# Redesigning a minibinder for an AlpA family phage regulatory protein

The target is an AlpA family phage regulatory protein from Pseudomonadota.

Target sequence: MNSNCFKTIEQTSEIVSLSKSTILLWESQGRFPKAIRLSKKKRVWHSADIDQWVNLMHQSSQCFDGEEN

Starting binder sequence: QNAAEKEEAEKLIARIDILANKLIDKLVKEGKLTDEKLIESMRSRFSGHVALFRKKVDEGEYEDVIEFAPDALKEIKNLEKKFSQ

All structures and binding outcomes here come from computational predictions of the complex, and none has been measured.

## Trial 1: What does D64N do?

Result: Predicted binding is much weaker. In the parent sequence, D64 on binder helix 3 forms a salt bridge with target R43. Asparagine has nearly the same shape but no charge, and the variant has no reliable bound position. The negative charge probably helps anchor the binder.

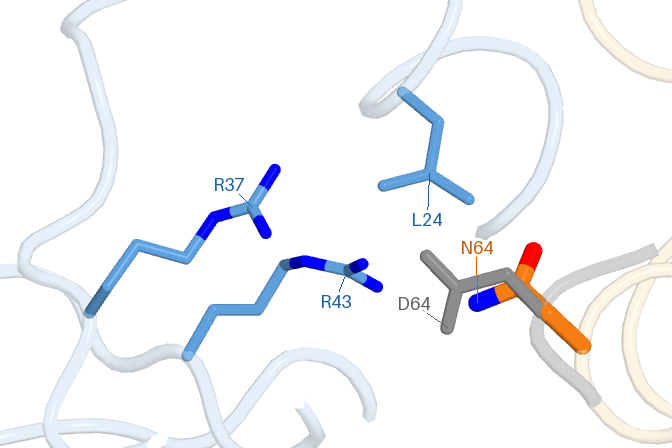
D64N near target L24, R37 and R43, with the old side chain gray, the new one orange and target residues blue. Here and below, any dashes link polar atoms that lie close in one sampled model; the text goes by what most predictions agree on, which may be fewer bonds.

## Trial 2: How does E63D fare?

Result: The modelled interface is about as good as before, and the change is not kept. E63, also on helix 3, rests against target K41. The shorter aspartate keeps that contact and adds a salt bridge to the same lysine, without evident benefit.

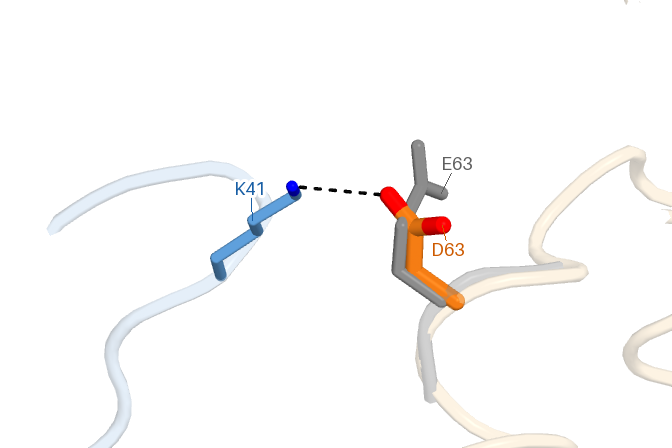
E63D beside target K41.

## Trial 3: What happens with L52T?

Result: The predicted effect is negative. L52 on binder helix 2 nestles against target L24 and L25. Threonine is smaller and more polar, and probably covers these leucines poorly, although the variant's placement is too uncertain to show it.

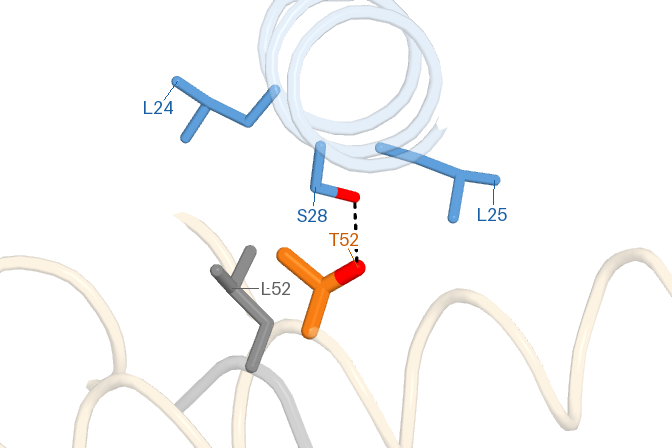
L52T with target L24, L25 and S28.

## Trial 4: What is the effect of R45P + F53L?

Result: The pair is predicted to destabilize the complex. Both helix 2 residues make only marginal contact in the parent sequence, R45 with target L25 and F53 with target S21, yet the variant no longer docks convincingly. Proline may distort the helix, or leucine may alter the binder's internal packing.

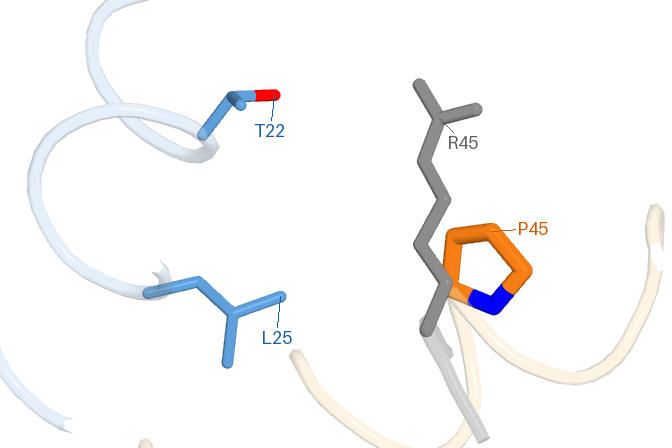
R45P near target T22 and L25.

## Trial 5: How does the complex respond to D71I?

Result: The modelled interface deteriorates sharply. D71 on binder helix 3 hydrogen bonds to target S19 and S21 and to the backbone of K20 and S21, while also lying against S21. An isoleucine side chain can make none of these bonds, which likely explains why no dependable binding arrangement emerges.

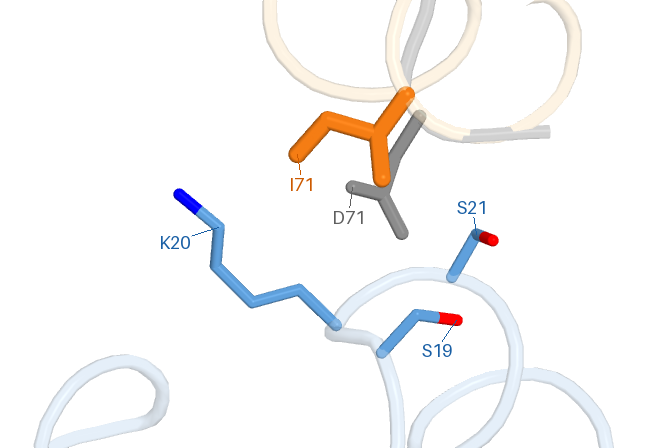
D71I laid onto the parent's pose, with target S19, K20 and S21.

## Trial 6: What does L52P + D64E do?

Result: Predicted binding is far weaker, and the binder's position is unresolved. Proline replaces the leucine that meets target L24 and L25 and may disrupt helix 2. Glutamate keeps the charge that pairs with target R43 but extends its reach. Proline is the likelier culprit, though the trial cannot separate the two.

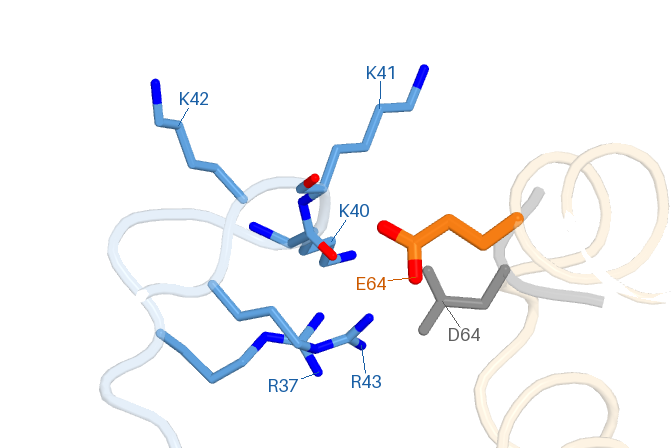
D64E laid onto the parent's pose, with target R37, K40, K41, K42 and R43.

## Trial 7: How does F53I + E67R fare?

Result: The predicted effect is strongly negative, with no trustworthy docking. Binder F53 only grazes target S21, and E67 on helix 3 has no consistent partner on the target, so the old contacts do not explain the loss.

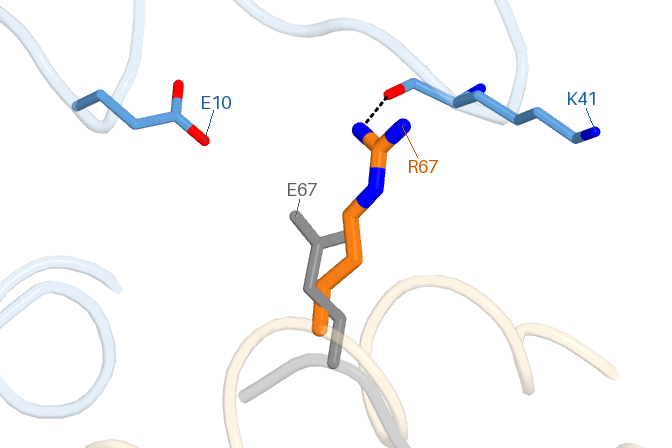
E67R with target E10 and K41.

## Trial 8: What happens with R45H?

Result: The modelled interface improves greatly, and this variant becomes the parent sequence. Where arginine only brushes target L25, histidine settles against target T22. On helix 3, the backbone of binder A72 also gains a hydrogen bond to target S21. The compact ring may fit better than a long, flexible, charged chain and help both helices seat.

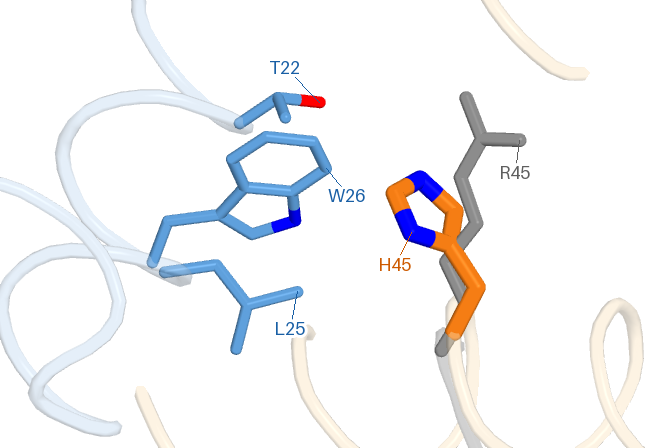
R45H with target T22, L25 and W26.

## Trial 9: What is the effect of H45E?

Result: Predicted binding is weaker, so H45 stays. Glutamate trades histidine's packing against target T22 for glancing contacts with T22, L25 and W26, and the bond from binder A72 to target S21 disappears. With both arginine and glutamate trailing histidine, fit seems to matter more here than a charge of either sign.

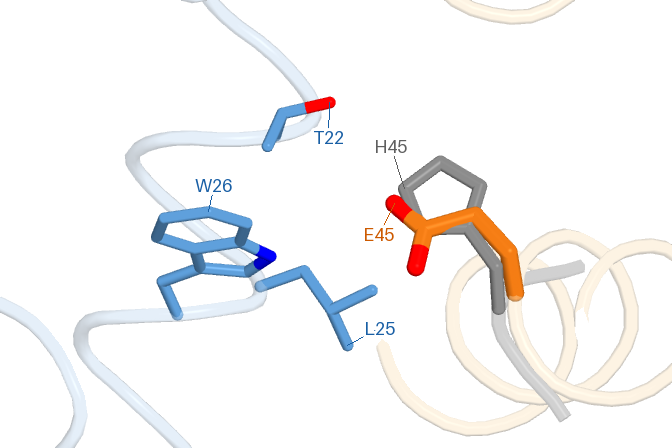
H45E with target T22, L25 and W26.

## Trial 10: How does the complex respond to E63Q?

Result: The predicted effect is roughly neutral, and E63 stays. In the current parent sequence, binder E63 both touches target K41 and forms a salt bridge with it, while glutamine makes no lasting contact. Together with E63D, this suggests that the charge pair contributes little.

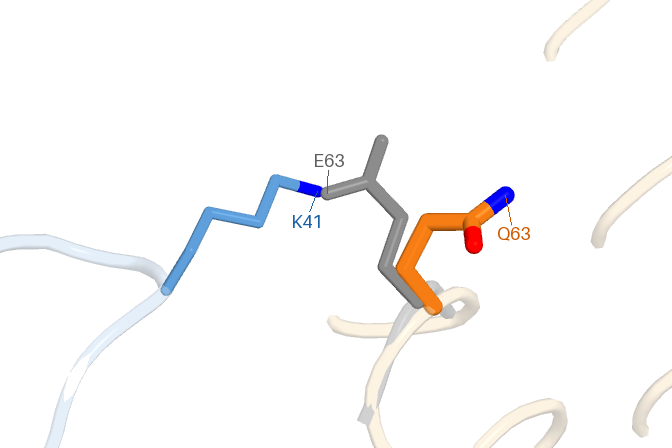
E63Q beside target K41.

## Trial 11: What does G48F + K56Q do?

Result: These helix 2 changes are predicted to destabilize the complex severely, leaving no well-defined bound position. Binder G48 skims target L25, so a phenylalanine ring may not have room. K56Q removes a positive charge near target R43, which should ease repulsion. Crowding is the more plausible cause, but neither change is tested alone.

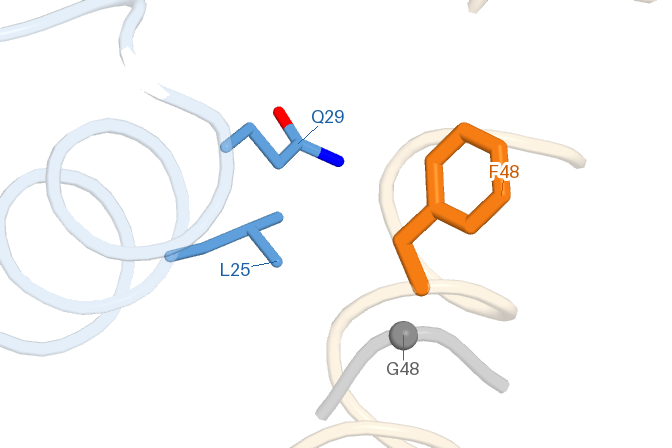
G48F near target L25 and Q29.

## Trial 12: How does K56W + E75N fare?

Result: Predicted binding is stronger, and both changes join H45 in the parent sequence. Tryptophan removes the like charge near target R43 and leans on target L24. On helix 3, N75 keeps glutamate's hydrogen bonds to target S19 and S21 but gives up the bond to T22 and the packing against S19.

Elsewhere, binder H45 gains contact with target L25, while binder D71 loses its packing against target K20. Swapping repulsion for hydrophobic contact could explain the gain, but the credit belongs to the pair.

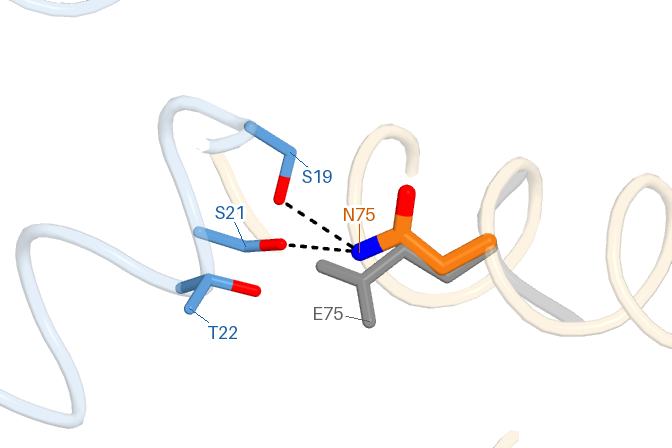
E75N with target S19, S21 and T22.

## Trial 13: What happens with G60K?

Result: Predicted binding is essentially unchanged, and the change is not carried forward. Position 60 lies in the binder loop between helices 2 and 3, where neither glycine nor lysine consistently reaches the target.

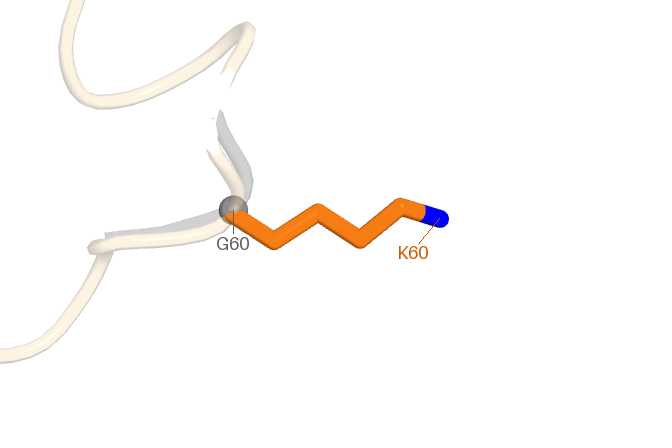
G60K, with no target residue close enough to be drawn.

## Trial 14: What is the effect of A72H?

Result: The modelled interface deteriorates markedly. The backbone hydrogen bond from binder A72 to target S21 gives way to a faint touch. Binder D71 also loses its bond to target S19, and binder H45 its contact with target L25. A new bond from binder H49 to the target's S21 backbone does not compensate. The bulkier side chain probably shifts its neighbors out of alignment.

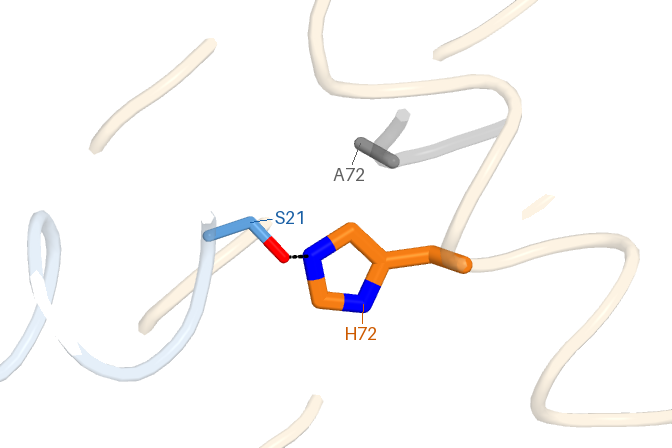
A72H beside target S21.

## Trial 15: How does the complex respond to L52I + D71Y?

Result: The predicted effect is large and negative. Binder I52 meets target L25 and S28 instead of L24. Tyrosine lies along target K20 and hydrogen bonds to it, but loses aspartate's network around S19 and S21.

Binder N75 also lets go of both serines, and H45 of target L25, although binder H49 gains bonds to target S21 and its backbone. Given D71I, losing the aspartate is the likelier cause, but L52I may contribute.

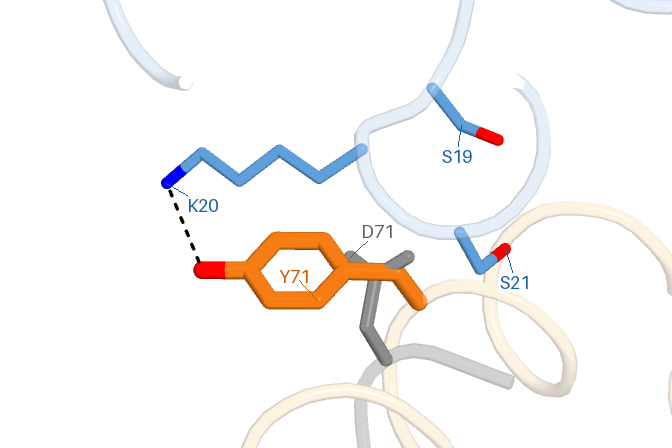
D71Y with target S19, K20 and S21.

## Trial 16: What does F68V + A72V do?

Result: Predicted binding is much weaker, and the parent sequence stands. F68 on binder helix 3 spans target I9, K20 and L24, whereas the smaller valine reaches S21 and L24. Binder V72 loses the backbone bond to target S21, just as histidine does there. Reduced hydrophobic coverage and crowding could both play a part.

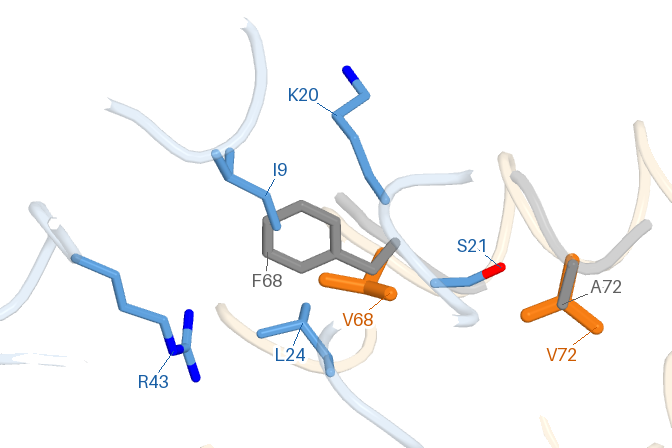
F68V + A72V with target I9, K20, S21, L24 and R43.

## The final design and what the target wants

The best design carries R45H + K56W + E75N. Its predicted binding is much stronger than the starting binder's, and its interface is modelled with confidence.

Final sequence: QNAAEKEEAEKLIARIDILANKLIDKLVKEGKLTDEKLIESMRSHFSGHVALFRKWVDEGEYEDVIEFAPDALKNIKNLEKKFSQ

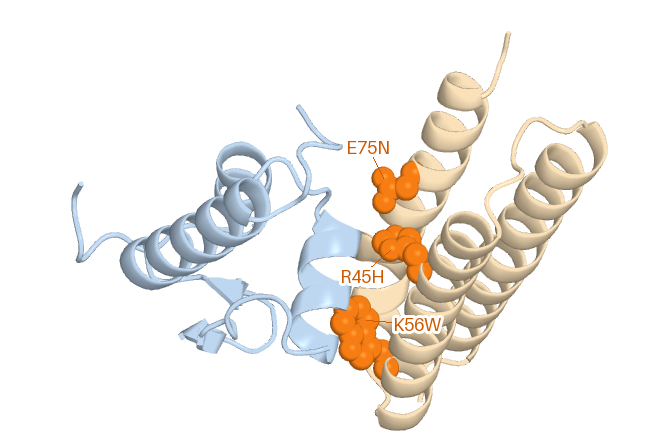
The whole final complex, with the target pale blue, the binder pale orange and the side chains that differ from the start as orange spheres.

The predictions favor a close polar fit around target S19, K20 and S21. On the binder, that means aspartate at 71, a small alanine at 72 and a hydrogen-bonding side chain such as asparagine at 75.

Beside this network, they favor rings and hydrophobic side chains. Binder H45 covers target T22 and L25, and binder H49 meets target S21 and L25. Binder L52, W56 and F68 gather around target L24, with F68 also reaching target I9 and K20. Of these, only H45 and L52 are supported by single changes.

Charge appears to matter most at binder D64, which pairs with target R37 and R43 in the final model, while binder positions 60 and 63 tolerate the changes tried. The predictions argue against neutralizing D64, putting a hydrophobic residue at 71, enlarging A72, or placing a small polar residue at 52 or a long charged one at 45. Less directly, the paired trials caution against proline in helix 2, bulk at 48, a smaller side chain at 68 and replacing F53.